A 71-residue minibinder against an Hsp90 cochaperone

The starting design is a helical minibinder that lays its first helix across an Hsp90 cochaperone from Rhabditida, of which the sequence here may be a single domain.

Target: MREWTKAKRAYEDALTIDPSNVEAIEGLRNCFRSNDEDPEKARERALEDPEVQAILRDPGMRLLLEQMSQDPGAVREHLQIPDIAAKLLKLREAGIIQMR

Starting design: SDDGLMMVADANIALVILYSKKGDKKEAKISLKALYKTAKDIKDPDLKEELLKITEALAKKYGIKGYEENN

Structure prediction before any mutation:
Amino acid sequence: MREWTKAKRAYEDALTIDPSNVEAIEGLRNCFRSNDEDPEKARERALEDPEVQAILRDPGMRLLLEQMSQDPGAVREHLQIPDIAAKLLKLREAGIIQMR
Amino acid sequence: SDDGLMMVADANIALVILYSKKGDKKEAKISLKALYKTAKDIKDPDLKEELLKITEALAKKYGIKGYEENN
């Protein structure tokens, strides 16, 4: 049994008894954050979104990815194009890519 | 900087999974080759090792072979 699953159940039980339990509310928030940090499960969930799939399969996006592989320094230039920036932001928000 | 290469790697990881689940082995292999090439170009040795481990794990999970070839 994974420890975050056990902790999640315990916090849910505490909220059943006292819905205003601040420790249980904060504990569940941390459990959701841990689930969000399981990259394999989060990525697979994000890939069920048809918009995410369409962005990833877009021929323009795939050409972009090839150009960035050949010239990684071009990222800043690609981000100046609003359509490209919006698609990359969507992928970041879905957890598909990391942008720092 | 490795930032752009990491974005390329992340996207190709997603594409391998997406195409493998759709049964498109040709596109899955293309994406895995791109991931492998990207991992080889990463300068940070810890990031490179992590990406190569992910590449191998995906290959084993979805039965993809021959992604290390230069073609």

The binder's Met7, Val8, Ala11, Ala14 and Leu15 meet a nonpolar surface that includes the target's Leu47, Leu56, Leu65, Met68, Ile96 and Ile97. Around it, the binder's Tyr19 and Glu27 engage target Arg62, and its Lys21 and Lys61 pair with target Glu44. All structures and outcomes are computed, with no experimental affinity data behind them. Each mutant is built from, and compared with, the best design so far, called the working design. All swaps are in the binder.

(1) The first mutant takes alanine 14 to arginine. Ala14, in the first helix, rests against target Leu47 and Ile96. The swap is predicted to be strongly affinity-lowering. No reliable binding pose emerges, probably because a long, charged side chain cannot fit where a methyl group meets nonpolar residues.

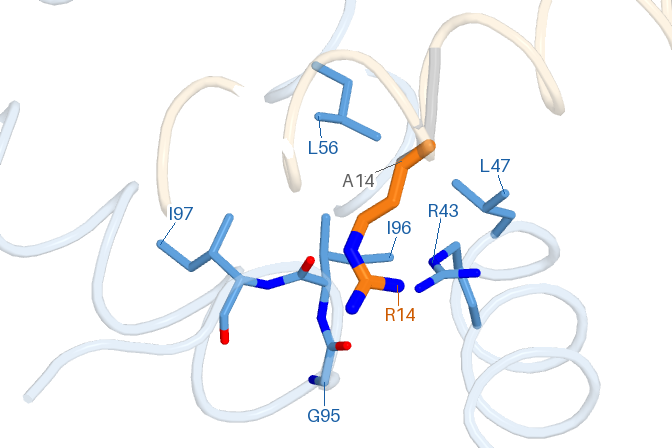
Alanine 14 to arginine, overlaid on the working design's pose near target Leu47 and Ile96, with the old side chain gray, the new one orange and target residues blue. Throughout, dashed lines are the polar contacts of just the one model drawn; the text counts only contacts that most of the models share.

(2) This mutant combines leucine 5 to tryptophan with glycine 63 to lysine. Leu5 lies against target Ser69 and Pro72, while Gly63, in a loop, has no lasting contact. It would seem that the pair leaves predicted affinity lower. Trp5 keeps only Pro72, Lys63 finds no partner, and the binder's Ala14 loses target Ile96. The bulky ring may disturb the seating of the helix, though the swaps cannot be separated.

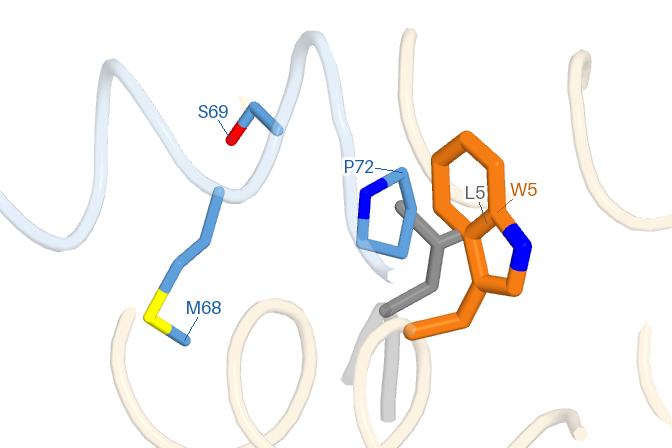
Leucine 5 to tryptophan, with target Met68, Ser69 and Pro72.

(3) Next is isoleucine 30 to glutamine. Ile30, in the second helix, only grazes target Arg62. Under this swap, modelled affinity moves upward. Gln30 hydrogen-bonds to target Glu66, suggesting that an amide suits this charged rim better than a hydrocarbon. The binder's Met6 and Asp10 also gain target Arg100, and its Asp41 reaches target Pro72, although Met7 leaves target Met99. This mutant becomes the working design.

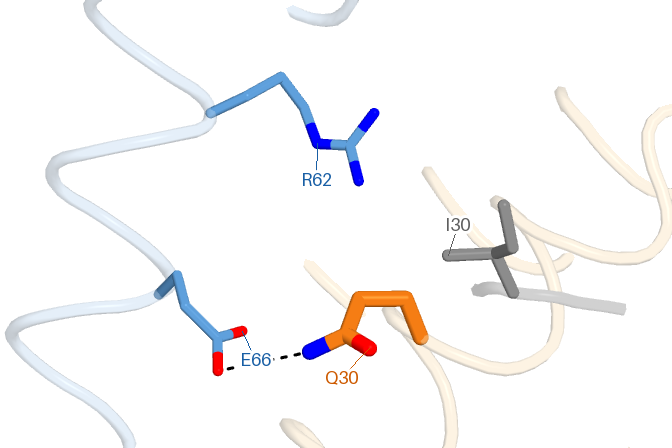
Isoleucine 30 to glutamine, with target Arg62 and Glu66.

(4) This mutant carries leucine 18 to glutamate, glutamine 30 to isoleucine and asparagine 70 to aspartate. Leu18 touches target Gln53, Leu56 and Arg57, Gln30 bonds to target Glu66, and Asn70 has no regular partner. The predicted outcome is a large loss of affinity. The complex cannot be placed with confidence. Since the starting design docks with Ile30, a charge beside target Leu56 is the likelier cause, though it is not tested alone.

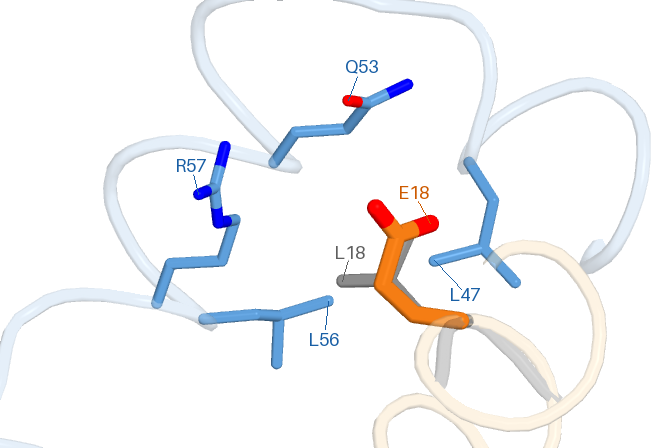
Leucine 18 to glutamate, overlaid on the working design's pose near target Gln53, Leu56 and Arg57.

(5) Leucine 5 to tryptophan is now made alone. In this working design, Leu5 touches target Pro72. The computed call is much worse. Trp5 still meets Pro72, and the binder's Met7 gains target Met68, but Met6 and Asp10 lose target Arg100 and Asp41 loses Pro72. In this background, the larger ring appears to unsettle neighbouring contacts without adding a partner.

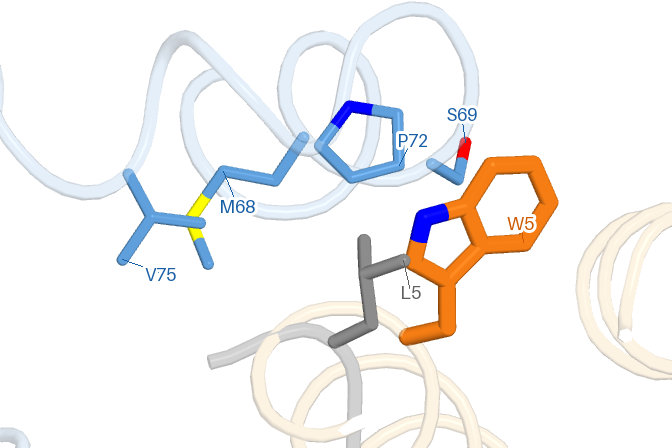
Leucine 5 to tryptophan, with target Met68, Ser69, Pro72 and Val75.

(6) Here the swap is alanine 14 to lysine. Ala14 currently sits against target Leu56 and Ile96. The mutant is predicted to be sharply affinity-lowering. It has no dependable pose. Lysine is slimmer than arginine, but presumably still brings too much length, as well as charge, into a tight nonpolar site.

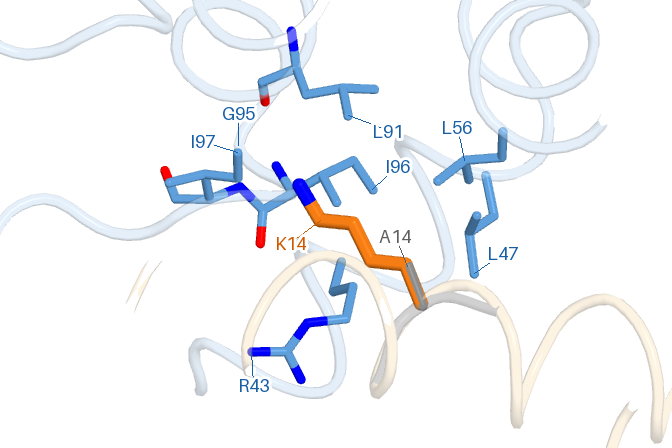
Alanine 14 to lysine, overlaid on the working design's pose near target Leu47, Leu56 and Ile96.

(7) This mutant takes serine 31 to glutamate. Ser31, in the second helix, makes no persistent contact. It would seem that the swap leaves computed affinity far lower. Glu31 forms a salt bridge with target Arg62, but the binder moves. Its Leu5 gains target Ser69 and its Met7 gains target Met68 and Met99, while Met6 and Asp10 lose target Arg100 and Ala14 loses target Ile96. The new charge pair may pull the binder out of a better fit.

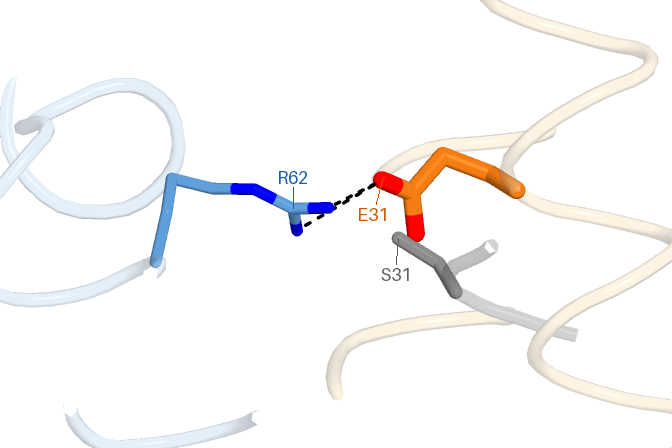
Serine 31 to glutamate, with target Arg62.

(8) The next swap is alanine 14 to valine, at the same contact with target Leu56 and Ile96. Under it, predicted affinity moves steeply downward. No credible pose is found. Valine is uncharged and only modestly larger, so lack of room best explains all the results here, although its weaker preference for helices may contribute.

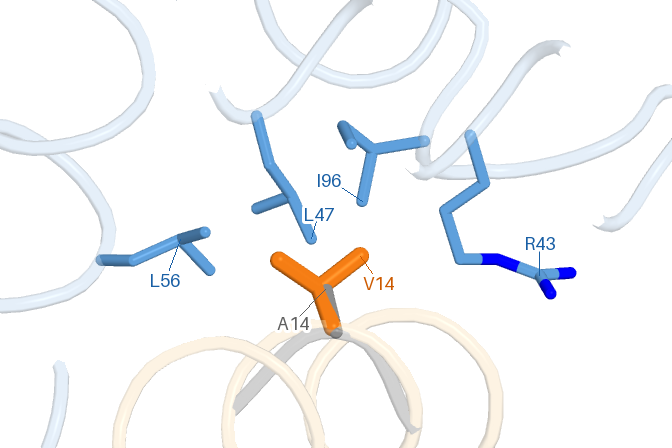
Alanine 14 to valine, overlaid on the working design's pose near target Leu47, Leu56 and Ile96.

(9) Alanine 14 to glutamate is paired with tyrosine 19 to phenylalanine. Ala14 touches target Leu56 and Ile96, and Tyr19 leans on and hydrogen-bonds to target Arg62. The predicted outcome is a severe loss of affinity. The binder's placement becomes uncertain. Crowding at position 14 could account for this, so the worth of the tyrosine hydroxyl remains unknown.

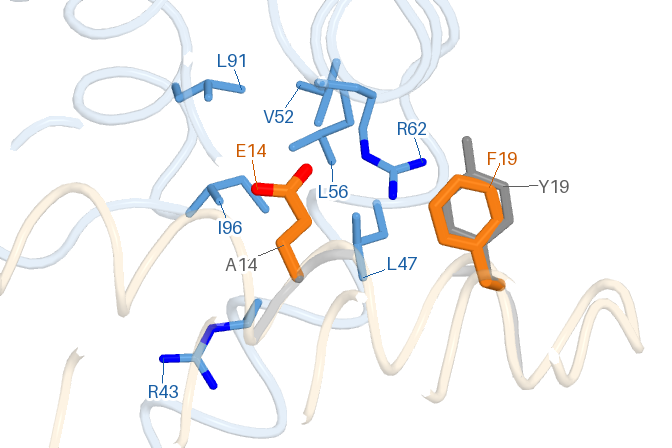
Alanine 14 to glutamate and tyrosine 19 to phenylalanine, overlaid on the working design's pose near target Leu56, Arg62 and Ile96.

(10) This mutant combines leucine 5 to tryptophan, alanine 11 to leucine and lysine 61 to asparagine. Leu5 touches target Pro72, Ala11 touches target Leu65, and Lys61, in the third helix, pairs with target Glu40 and Glu44. The computed call is better. The binder settles differently, with Trp5 against target Ser69 and Pro72, Leu11 spanning target Leu65 and Ile97, and Asn61 unpartnered. Its Met7 gains target Met68 and Val8 gains Leu65, while Glu27, Asp41 and Glu50 lose target Arg62, Pro72 and Arg100, respectively. Leu11 plausibly fills spare nonpolar space, and the new seating may accommodate tryptophan, but no swap can be credited alone. All three enter the working design.

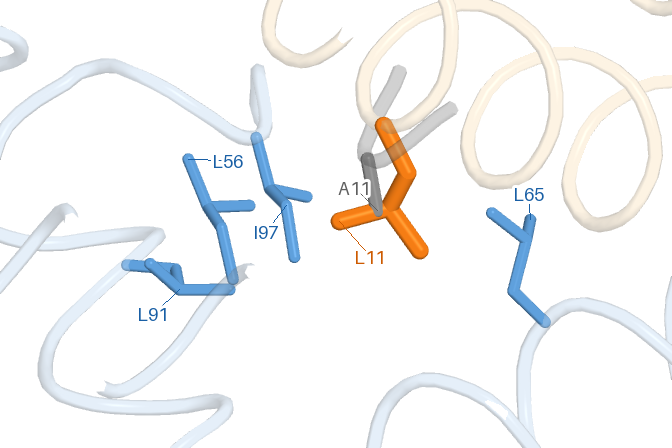
Alanine 11 to leucine, with target Leu56, Leu65, Leu91 and Ile97.

(11) The swap here is asparagine 12 to leucine. Asn12 just brushes target Leu65. The mutant is predicted to be affinity-lowering. Leu12 presses against Leu65, but the binder's Val8 loses that contact, while Glu27 regains target Arg62. The leucine may simply displace an existing contact, though this does not fully explain the decline.

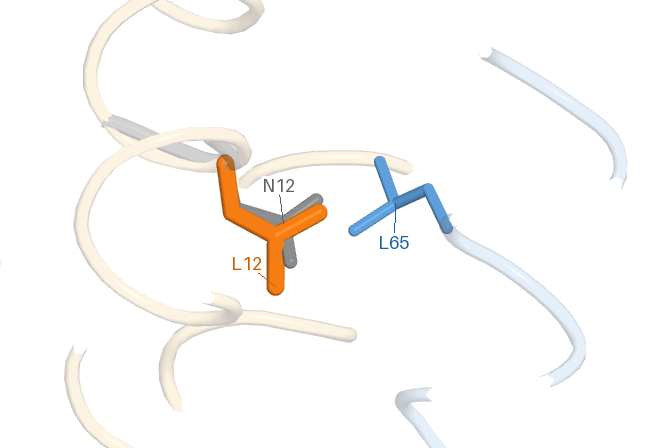
Asparagine 12 to leucine, with target Leu65.

(12) This mutant joins leucine 11 to glutamine with isoleucine 17 to methionine. Leu11 contacts target Leu65 and Ile97, and Ile17 contacts target Leu47. It would seem that the pair leaves modelled affinity lower. Both positions keep their partners as the binder shifts, Gln11 adding target Leu91 and Met17 adding target Arg43 and Glu44. The binder's Met7 trades target Met68 for Val75 and Leu88, and Leu15 meets target Arg62. An amide among nonpolar side chains may cost more than the added contacts return, although Met17 could also be responsible.

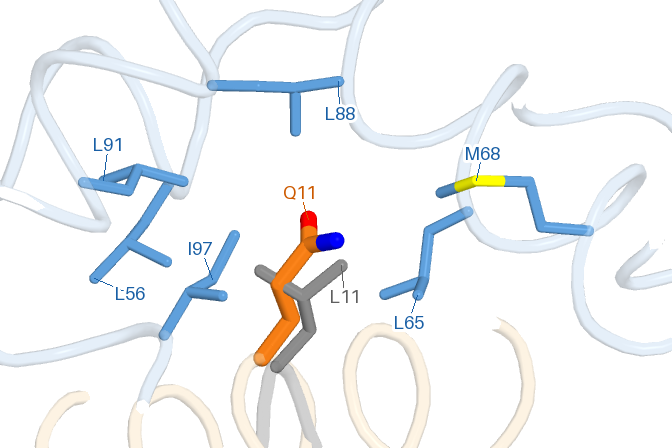
Leucine 11 to glutamine, with target Leu65, Leu91 and Ile97.

(13) The swaps are glycine 4 to leucine, leucine 18 to lysine and glutamate 50 to arginine. Gly4 skims target Met68 and Pro72, Leu18 lies against target Gln53, Leu56 and Arg57, and Glu50 has no stable partner. Under these swaps, computed affinity moves far downward. No trustworthy pose remains. Lys18 would put a positive charge near Arg57 and weaken the nonpolar contact with Leu56, but the other swaps may share the blame.

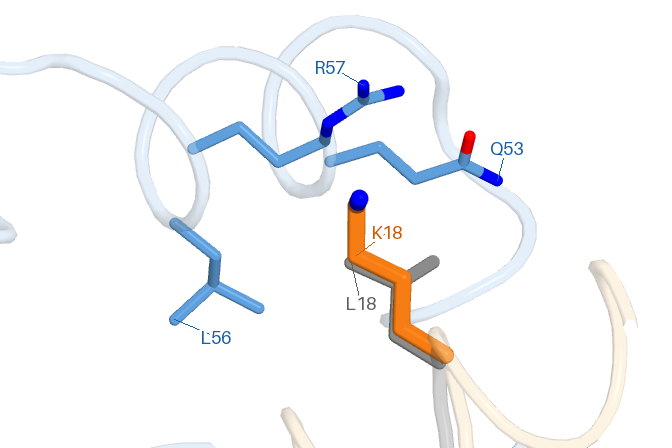
Leucine 18 to lysine, overlaid on the working design's pose near target Gln53, Leu56 and Arg57.

(14) Next comes leucine 11 to lysine, where the leucine bridges target Leu65 and Ile97. The predicted outcome is a large loss of affinity. The model no longer settles on a pose. Burying a charge is the likely penalty, consistent with the milder decline of the mutant carrying neutral, polar Gln11.

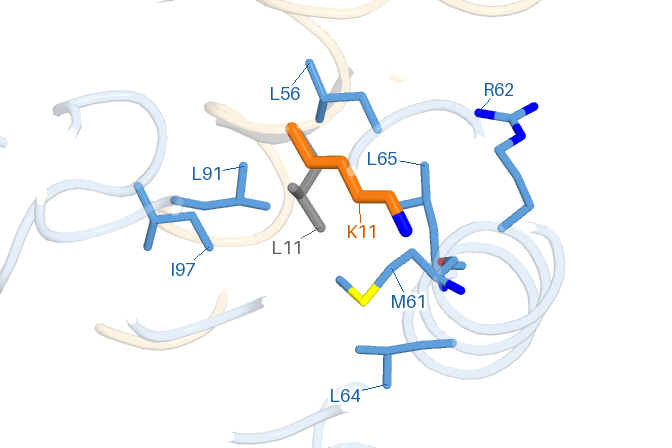
Leucine 11 to lysine, overlaid on the working design's pose near target Leu65, Leu91 and Ile97.

(15) This mutant carries valine 8 to alanine, asparagine 12 to aspartate and alanine 14 to tyrosine. Val8 contacts target Leu65, Met68 and Ser69, Asn12 grazes Leu65, and Ala14 sits among target Leu47, Leu56 and Ile96. The computed call is far worse. No convincing complex forms. An aromatic ring at the cramped position 14 is probably enough, leaving the effects of the other swaps unresolved.

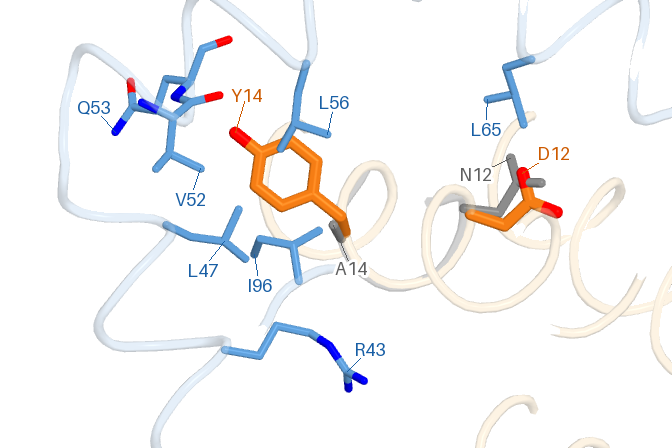
Alanine 14 to tyrosine and asparagine 12 to aspartate, overlaid on the working design's pose near target Leu47, Leu56, Leu65 and Ile96.

(16) Leucine 15 to lysine is made with leucine 18 to proline. Both leucines touch target Leu56, and Leu18 also reaches target Gln53 and Arg57. The pair is predicted to be strongly affinity-lowering. The pose is unresolved. Lysine brings charge to a nonpolar contact and proline interrupts helical hydrogen bonding, so either could be the cause.

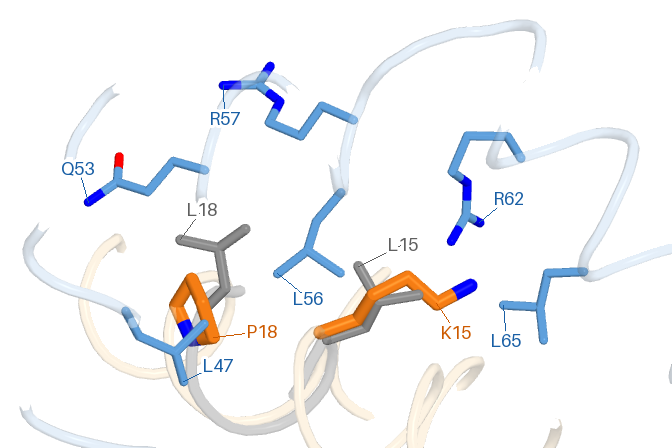
Leucine 15 to lysine and leucine 18 to proline, overlaid on the working design's pose near target Gln53, Leu56, Arg57 and Arg62.

(17) This mutant takes aspartate 10 to proline. Asp10 forms salt bridges with target Arg43 and Arg100, rests on target Ile97 and hydrogen-bonds to the backbone of target Gln98. It would seem that the swap leaves predicted affinity much lower. No pose is well supported. Proline cannot make these polar bonds and probably also distorts the first helix.

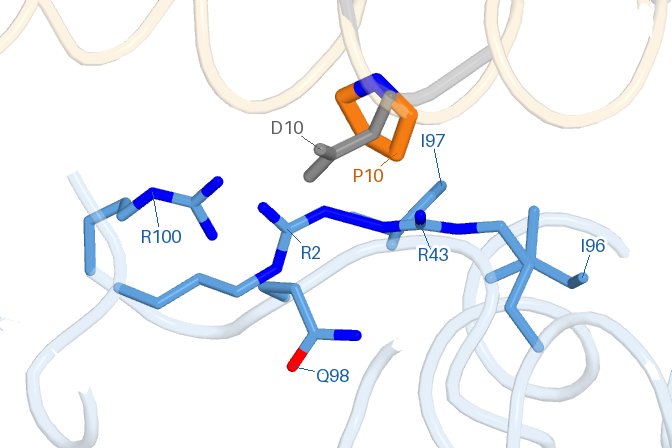
Aspartate 10 to proline, overlaid on the working design's pose near target Arg43, Ile97, Gln98 and Arg100.

(18) The swaps are lysine 22 to glutamine and lysine 60 to glutamate. Lys22 hydrogen-bonds to target Gln53 but lies near the like charge of target Arg57, while Lys60 has no consistent contact. Under this pair, modelled affinity moves upward. Gln22 hydrogen-bonds to Arg57 and the binder's Asp24 forms a salt bridge with it, although Leu18 loses Arg57 and Asp10 loses target Arg43. Relief of repulsion is a likely reason, but Glu60, which has no partner, may help through overall charge. Both swaps join the working design.

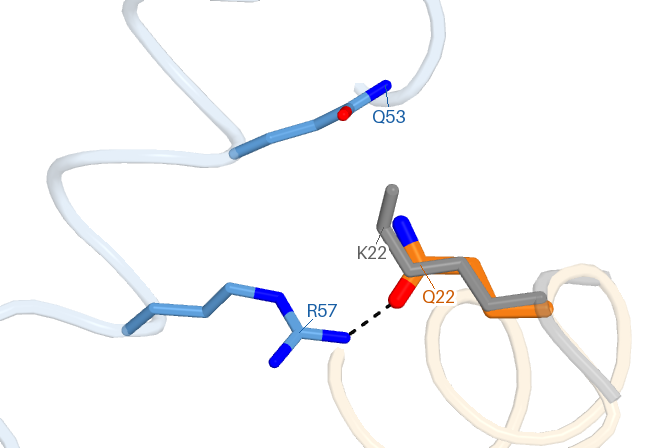
Lysine 22 to glutamine, with target Gln53 and Arg57.

(19) This mutant takes leucine 15 to proline. Leu15 now makes only light contact with target Leu56, Arg62 and Leu65. The predicted outcome is a major loss of affinity. Pro15 merely grazes Leu56, and the binder's Asn12 replaces Val8 against Leu65. These small contact changes explain little, and strain from a proline within the binding helix is the likelier cause.

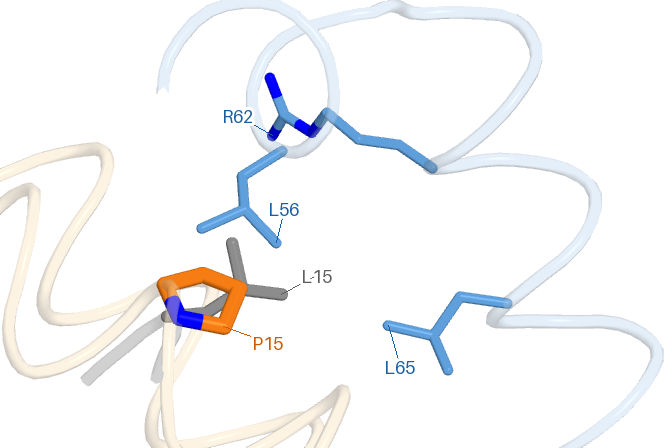
Leucine 15 to proline, with target Leu56, Arg62 and Leu65.

The best design overall is mutant 18, which is predicted to bind far better than the start, with a confidently modelled interface. Its new residues are Trp5, Leu11, Gln22, Gln30, Glu60 and Asn61.

Final design: SDDGWMMVADLNIALVILYSKQGDKKEAKQSLKALYKTAKDIKDPDLKEELLKITEALAENYGIKGYEENN

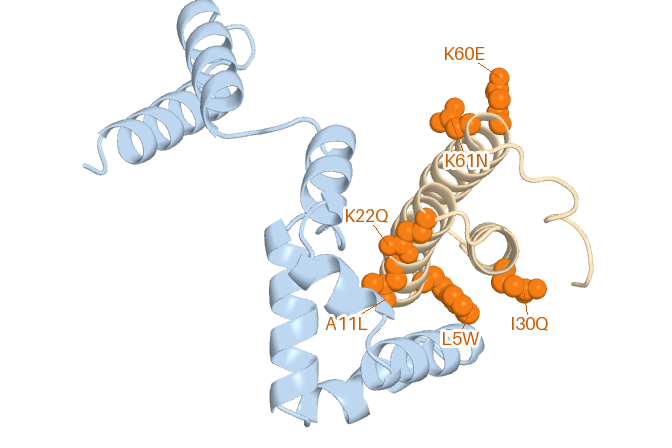
The whole final complex, with the target pale blue, the binder pale orange and side chains that differ from the start as orange spheres.

Against this target, the predictions favor an unbroken first helix with a nonpolar face sized to the surface. Binder position 14 should stay alanine against target Leu47, Leu56 and Ile96, since even valine is rejected. Position 11 has room for leucine between target Leu65 and Ile97. The binder's Met7, Val8, Ile17 and Leu18 extend this face, though none is tested alone, and tryptophan at position 5 is favored only alongside Leu11 and Asn61.

At the rim, the predictions favor polar partners for the target's charges: binder Asp10 for target Arg100 and the Gln98 backbone, Tyr19 for Arg62, and neutral Gln22 with acidic Asp24 for Arg57. Glutamine at position 30 helps when introduced, although its bond to target Glu66 is not among the final design's main contacts. The predictions disfavor bulk at position 14, charge on the nonpolar face, proline within the binding helix, and probably a positive residue beside target Arg57. They also weigh against added contacts that come at the expense of existing ones, as with binder Leu12 and Glu31.